The target is a DUF4440 domain-containing protein from Pseudomonas: MELSDHLLMLERQLQQAEVRADRQLLDALLADDFLEFGASGGRWNKAQVLQSLPQQDFIERSISEFSLQPLAADLAQVTYLCHNAAAGGRAAGSAWRSSLWRCREGRWQMLFHQGTPRPGA

The starting binder was an antibody Fv: VH: QVQLVQSGAEVKKPGSSVKVSCKASGYTKTAYDISWVRQAPGQGLEYLGYIFPGLGETNYNEKFKGRVTITADKSTSTAYMELSSLRSEDTAVYYCARDGDPTGSYHLFDVWGQGTMVTVSS VL: DVVMTQSPLSLPVTLGQPASISCRSSQSLLLDNGEASLNWFQQRPGQSPRRLIYKGSNRDSGVPDRFSGSGSGTDFTLKISRVEAEDVGVYYCMQRLQLPFTFGQGTKLEIK

Backbone model:
């Protein structure tokens, strides 16, 4: 499996309701030094994500315009457009996303994630 | 205690495929990798690849050029390794082993299956 | 691929005497936390491999204290302080730093 396909699969796993509700699977996908600047302006570390994400209402998401930039043998940047489905009273929206993934002992984990909401999203 | 129990010995012809099973007992989580290693008669150990059943994540040794497929069935706690386009040099004992997990567990090949002899002969 | 080289490949030892097995990697196996991504395995005749040492120097539960692992970076040693009859078998080192994980050639330990 090419690295691009592998990291796209992992990004999609993080968008699945089952994974987002499972602390062990989240722990497996996130590096211990994980940092996120969320699309709504929050700053989150791994412990905060593991505690808060299962408590959040699920929003169906999809990915387009996925691109991978290898930075080193064990480090890659991915970028994509994330689409959020409309849910409840919330309108559909989109955000640009970027992530850094780091490989240790043959396993890729997300080290960094950032969302930038799009105007009119 | 945790045990990995593999399917029985197989005799195969060149060009065919073999699928070896590895069932975990005494093990209730899918948080560990299952890795596959083989050993030709009188020879050393060779890594094939792994699956992390919780995410369906797999990685393979490129030496096998897409001939290896590793899968898992979480409902039965069973992993499978399929090797296609068999050659006589694929004659070996095939082992599964419990490997590390992405959460930093130190299991790291700590439990091995009993091995499955696969003989490829015409 | 990381190449793992064991020495010696054949090790006849007198019962009760020490034994030492060397393993060298083609690149550093150092992890971020200072441990090494190196395991040692014993394979007794007709059996599956059994882990003895993980991450360079950590002895598994149930492994006799006469077994010890040491070394760092690229050079590692498995020592048996006093060889017993049950120690007969083949010993392998393995790096687990990067895929594909690779093993040394094995060291066959025999009683003289």
């Amino acid at each position: 499996m090419e690295l691009s396909d592998h990291l796209l699969m992992l990004e999609r796993q993080l968008q699945q309701a089952e994974v987002r509700a499972d602390r062990q699977l989240l722990d497996a996908l996130l590096a211990d030094d994980f940092l996120e600047f969320g699309a709504s302006g929050g700053r989150w570390n791994k412990a905060q994500v593991l505690q808060s994400l299962p408590q959040q209402d699920f929003i169906e998401r999809s990915i387009s315009e996925f691109s991978l930039q290898p930075l080193a043998a064990d480090l890659a940047q991915v970028t994509y457009l994330c689409h959020n489905a409309a849910a409840g009273g919330r309108a559909a929206g989109s955000a640009w996303r970027s992530s850094l993934w780091r490989c240790r002992e043959g396993r890729w984990q997300m080290l960094f994630h950032q969302g930038t909401p799009r105007p009119g999203a | 205690q945790v045990q990995l129990v593999q399917s029985g010995a197989e005799v195969k012809k060149p060009g065919s495929s073999v699928k070896v099973s590895c069932k975990a007992s005494g093990y209730t989580k899918t948080a560990y990798d299952i890795s596959w290693v083989r050993q030709a008669p009188g020879q050393g150990l060779e890594y094939l690849g792994y699956i992390f059943p919780g995410l369906g994540e797999t990685n393979y040794n490129e030496k096998f050029k897409g001939r290896v497929t590793i899968t898992a069935d979480k409902s039965t706690s069973t992993a499978y390794m399929e090797l296609s386009s068999l050659r006589s040099e694929d004659t070996a004992v095939y082992y599964c082993a419990r490997d590390g997990d992405p959460t930093g567990s130190y299991h790291l090949f700590d439990v091995w299956g009993q091995g499955t002899m696969v003989t490829v002969s015409s | 691929d990381v190449v793992m080289t064991q020495s010696p490949l054949s090790l006849p030892v007198t019962l009760g005497q020490p034994a030492s097995i060397s393993c060298r990697s083609s690149q550093s196996l150092l992890l971020d936390n200072g441990e090494a991504s190196l395991n040692w395995f014993q394979q007794r005749p007709g059996q599956s491999p059994r882990r003895l040492i993980y991450k360079g120097s950590n002895r598994d539960s149930g492994v006799p204290d006469r077994f010890s692992g040491s070394g760092s970076g690229t050079d590692f040693t498995l020592k048996i302080s006093r060889v017993e009859a049950e120690d007969v078998g083949v010993y392998y080192c393995m790096q687990r730093l990067q895929l594909p994980f690779t093993f040394g050639q094995g060291t066959k330990l025999e009683i003289k």

The site had two parts. On the target's helices, V19, L25, A28 and L29 offered a greasy surface to heavy-chain F52 and L55. Nearby, a charged turn ran from target R104 to R107. Light-chain loops surrounded R104, E105 and G106, while heavy-chain D33 and E57 both formed salt bridges with R107.

All structures and outcomes here were computed, and none has been tested experimentally. Numbering runs sequentially along each chain rather than following an antibody scheme. Each candidate was built from and compared with the working design, the best so far, and only improvements were carried forward.

The first candidate changed L to I at light-chain position 97, in CDR-L3, and predicted affinity rose. The leucine's backbone had hydrogen-bonded to that of target E105, whereas isoleucine only grazed E105 and G106. Isoleucine branches closer to the backbone and can alter a loop's shape, but the contacts did not explain the gain. This became the working design.

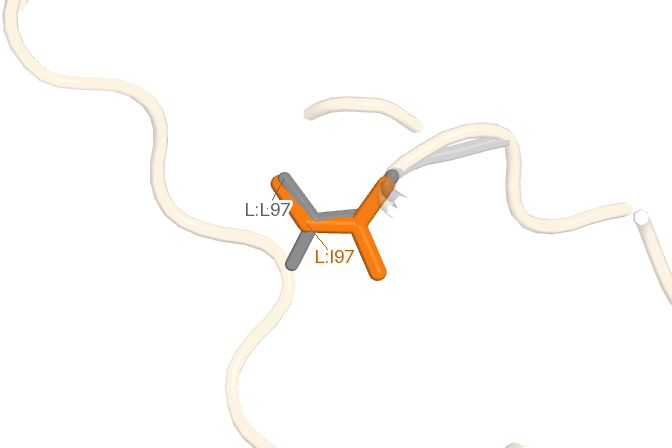
L to I at light-chain position 97, with the old side chain gray and the new one orange; target residues, blue in other close-ups, are too distant to appear. The close-ups each come from a single predicted structure, whose polar contacts are dashed; a bond that most other predictions lack is treated as absent in the text.

Replacing L with V at light-chain position 99, in the same loop, was disfavored by the calculation. Both residues rested against target G106. Heavy-chain Y50 and N59 gained hydrogen bonds to that glycine's backbone, while heavy-chain A31 lost contact with target Q24. The shorter side chain may have let the binder shift at the helical side's expense. Leucine stayed.

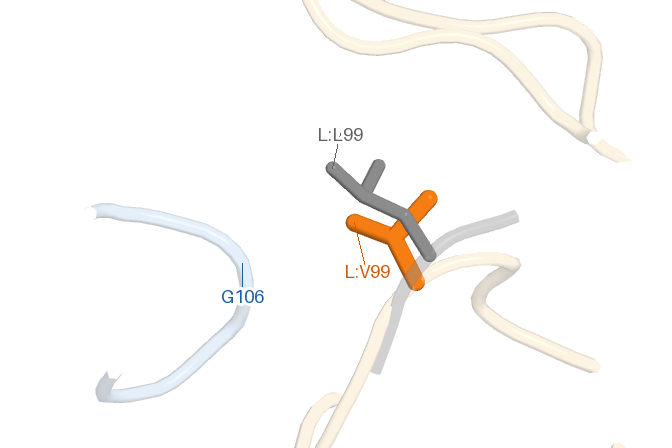
L to V at light-chain position 99, beside target G106.

The next candidate combined D to Y at heavy-chain position 33, L to H at heavy-chain position 55 and F to H at light-chain position 101, and it underperformed badly in silico. Previously, D33 had paired with target R107, L55 had lain against target Q13 and L29, and F101 had touched target E105. No reliable binding arrangement emerged afterward. Losing a charge pair or putting polar histidine beside a greasy surface could have hurt, but no single cause was isolated.

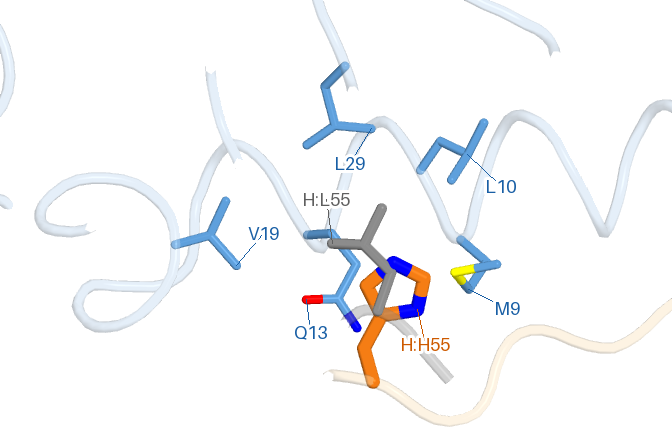
L to H at heavy-chain position 55, overlaid on the earlier pose among target M9, L10, Q13, V19 and L29.

Changing D to P at heavy-chain position 101 and R to K at light-chain position 96 left predicted affinity about level. The aspartate, in CDR-H3, had had no lasting partner, while proline reached target A28 and R107. Lysine still touched target E105 but lost arginine's salt bridge, and heavy-chain P102 traded target A28 for R104. Gains and losses may have cancelled, and neither replacement was kept.

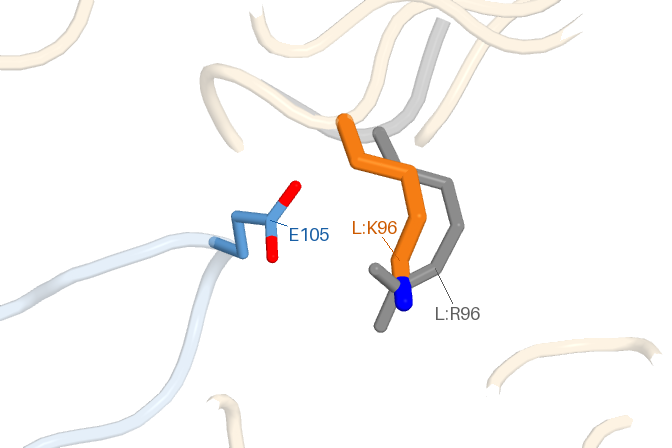
R to K at light-chain position 96, beside target E105.

With T to Y at heavy-chain position 30 and S to E at light-chain position 37, predicted affinity fell steeply. T30 had made a backbone hydrogen bond to target Q24, and S37 had hydrogen-bonded to target E105. The new complex was too uncertain to interpret. Repulsion between two glutamates was one plausible cause, and tyrosine's bulk another.

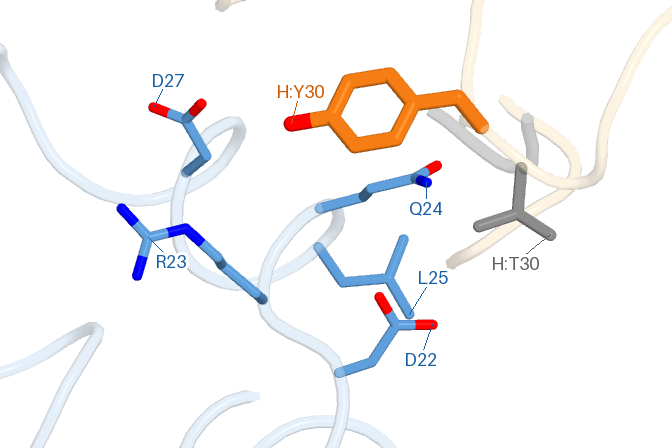
T to Y at heavy-chain position 30, overlaid on the earlier pose near target D22, R23, Q24, L25 and D27.

A lone replacement, E to D at heavy-chain position 57, was predicted to be harmful. From CDR-H2, glutamate had hydrogen-bonded to target H6, leaned on M9 and formed a salt bridge with R107. Aspartate kept only the M9 contact. It carries the same charge but is one carbon shorter, which suggested that reach mattered here.

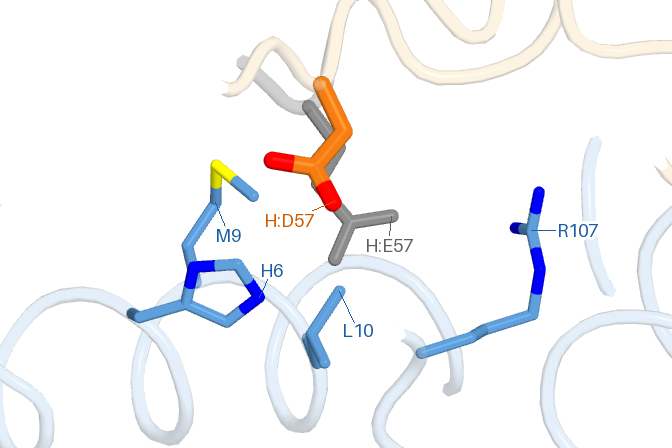
E to D at heavy-chain position 57, with target H6, M9, L10 and R107.

Another candidate brought together K to Q at heavy-chain position 29, D to Y at heavy-chain position 33 and F to K at light-chain position 101, and the calculation strongly disfavored it. The original residues had contacted target Q24, R107 and E105, respectively, and their successors could not be placed with confidence. This was the second steep drop involving positions 33 and 101 together, so suspicion fell on both.

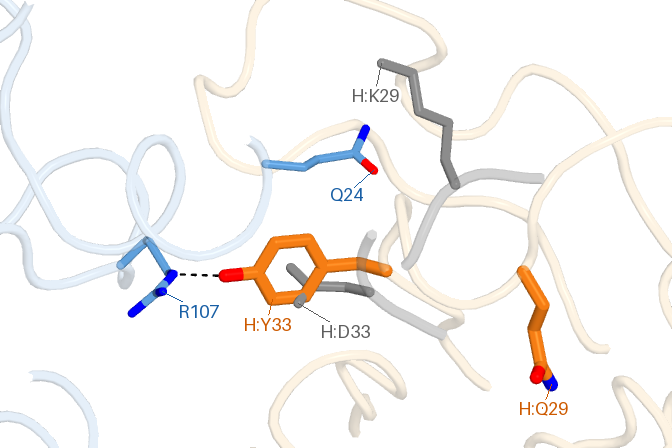
D to Y at heavy-chain position 33 and K to Q at heavy-chain position 29, with target Q24 and R107.

Pairing D to Q at heavy-chain position 33 with I to F at light-chain position 97 outperformed the working design in silico. Neutral glutamine gave up the salt bridge but still lay against target R107, showing that an acid was dispensable here in this combination. F97 restored the backbone hydrogen bond with target E105, and heavy-chain Y50 gained a hydrogen bond to the backbone of target G106. The credit could not be divided, and both replacements entered the working design.

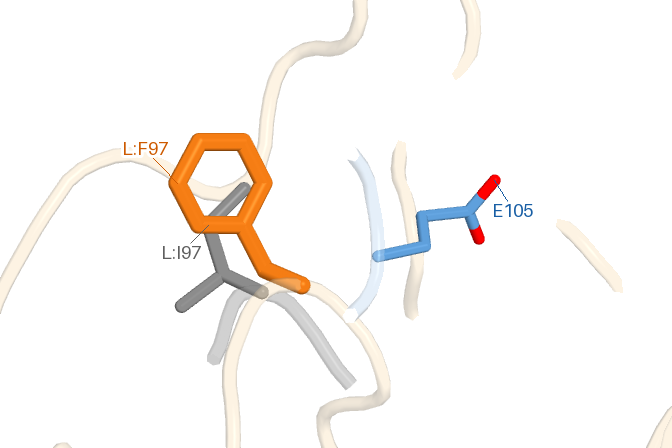
I to F at light-chain position 97, beside target E105.

Swapping G to S at heavy-chain position 104 was predicted to be harmless but no help. Neither residue held a steady contact from this spot in CDR-H3, so the added hydroxyl apparently had nothing to engage. Glycine remained.

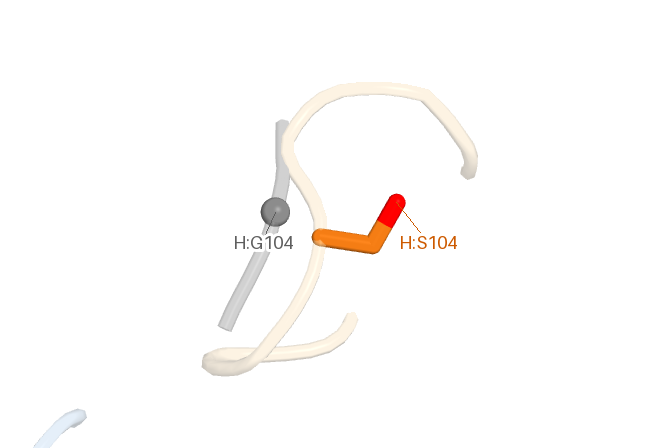
G to S at heavy-chain position 104, with no target residue near enough to show.

Two light-chain replacements, L to N at position 31 and R to H at position 96, made little difference to predicted affinity. Leucine had pressed against target E105 and arginine had paired with its charge, but both newcomers merely brushed it. Light-chain F101 also lost touch with E105, while heavy-chain T103 took over target A28 from P102. The contacts did not explain why these losses cost so little, and the pair was set aside.

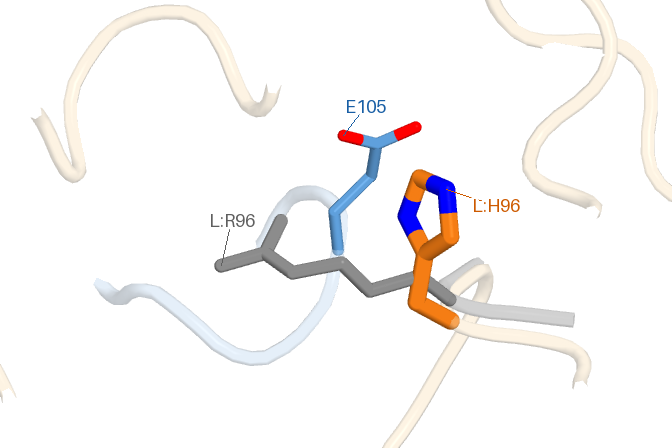
R to H at light-chain position 96, beside target E105.

On its own, L to N at light-chain position 31 underperformed in silico. Contact with target E105 again faded, although heavy-chain T103 picked up target Q24. Leucine probably covered the glutamate's carbon stem better than the polar asparagine did. Histidine at position 96 had apparently offset this cost in the previous candidate, for reasons that remained unclear.

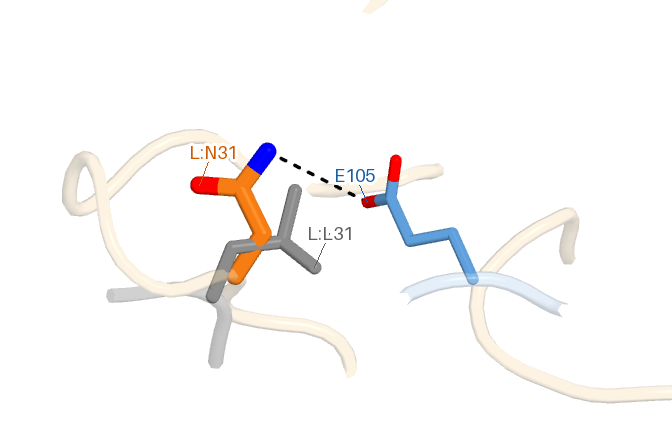
L to N at light-chain position 31, beside target E105.

Three heavy-chain replacements came next, T to R at position 30, Q to R at position 33 and Y to R at position 50, and predicted affinity fell sharply. T30 had skimmed target D22, Q24 and L25, Q33 had touched R107, and Y50 had hydrogen-bonded to G106. The candidate yielded no trustworthy pose. Crowding long, positive side chains near the target's own R107 may have been responsible.

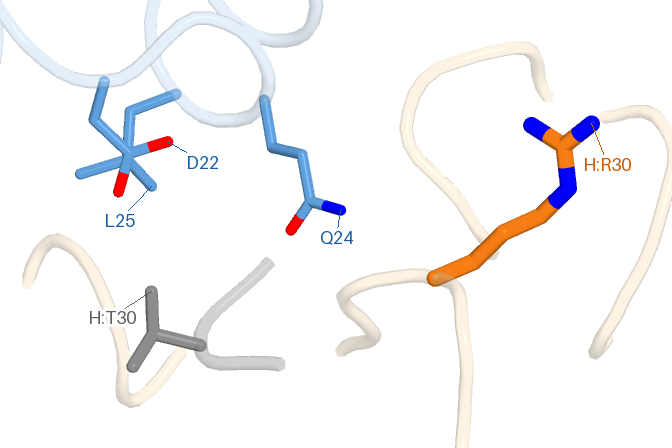
T to R at heavy-chain position 30, overlaid on the earlier pose near target D22, Q24 and L25.

The combination of E to Y at heavy-chain position 57 and S to T at light-chain position 37 was disfavored by the calculation. Tyrosine still covered target H6, M9 and L10 but lost the hydrogen bond to H6 and the salt bridge with R107. Threonine touched target E105 without serine's hydrogen bond, and light-chain F97 lost its backbone bond there too. Simple contact seemed a poor substitute for these polar links.

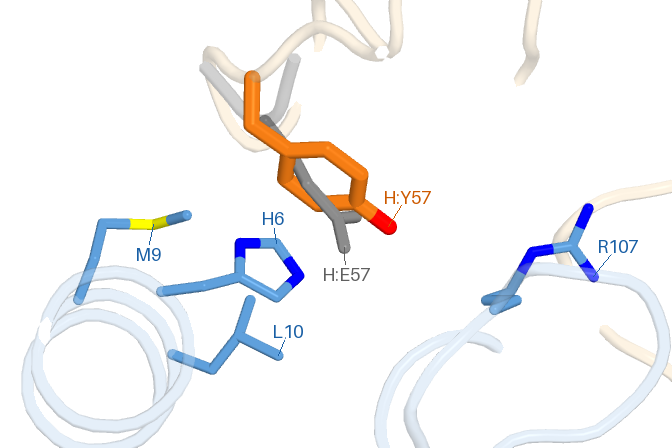
E to Y at heavy-chain position 57, with target H6, M9, L10 and R107.

In light-chain CDR-L1, L to K at position 31 with S to N at position 37 was predicted to be very harmful. Lysine kept leucine's contact with target E105 and added a salt bridge, while asparagine touched E105 but lost serine's hydrogen bond. The new charge pair was not enough, perhaps because the larger asparagine fitted poorly, though the contacts did not account for so large a drop.

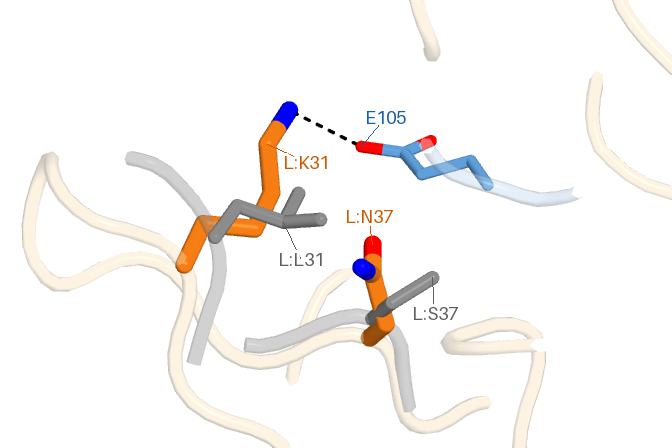
L to K at light-chain position 31 and S to N at light-chain position 37, around target E105.

A candidate carrying heavy-chain T to S at position 30, F to I at position 52 and D to P at position 101 was favored by the calculation. Where threonine had made only glancing contact, serine hydrogen-bonded to target D22 and Q24, and neighboring heavy-chain A31 settled against target L25. Isoleucine kept phenylalanine's contact with target R107 but released A28, which proline now covered in place of an idle aspartate. Proline had appeared earlier in a neutral pair, but none of the three was tested alone. All were kept.

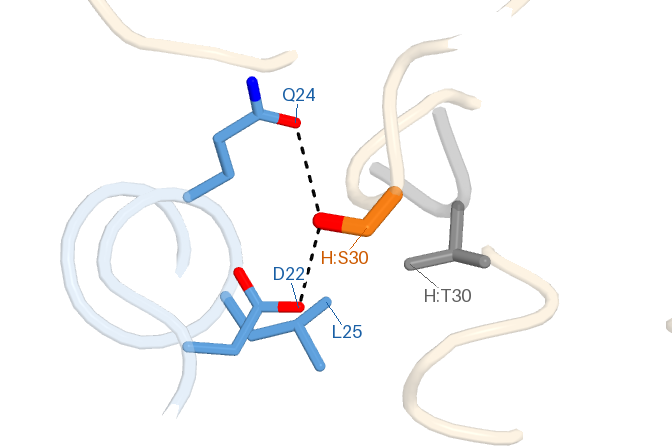
T to S at heavy-chain position 30, with target D22, Q24 and L25.

That candidate was the best overall and far outperformed the starting antibody in silico. It differed from the start at heavy-chain S30, Q33, I52 and P101 and light-chain F97.

Its sequence was: VH: QVQLVQSGAEVKKPGSSVKVSCKASGYTKSAYQISWVRQAPGQGLEYLGYIIPGLGETNYNEKFKGRVTITADKSTSTAYMELSSLRSEDTAVYYCARDGPPTGSYHLFDVWGQGTMVTVSS VL: DVVMTQSPLSLPVTLGQPASISCRSSQSLLLDNGEASLNWFQQRPGQSPRRLIYKGSNRDSGVPDRFSGSGSGTDFTLKISRVEAEDVGVYYCMQRFQLPFTFGQGTKLEIK

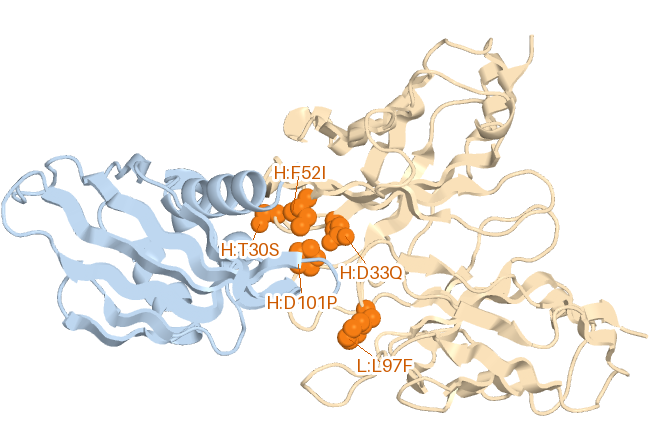
The whole final complex, with the target pale blue, the binder pale orange and side chains that differ from the start as orange spheres.

Taken together, the predictions favored a binder that held both the helices and the charged turn. On the heavy chain, that meant a long acidic side chain at position 57 to reach target H6 and R107. The best design also had a small hydroxyl at position 30 for target D22 and Q24, nonpolar residues at 55 and 101 for the helical surface, and uncharged residues at 33 and 52 near R107. On the light chain, the predictions favored leucine at 31 and serine at 37 against target E105, and leucine at 99 over G106. Light-chain D32 and R96 supplied opposite charges to target R104 and E105, and F97 and F101 added backbone bonding and packing at E105.

The predictions argued against shortening heavy-chain E57 or light-chain L99, or putting asparagine alone at light-chain position 31. With less certainty, because the replacements came in groups, they also disfavored tyrosine or arginine at heavy-chain positions 30 and 33, larger residues at light-chain position 37, and polar substitutes for light-chain F101.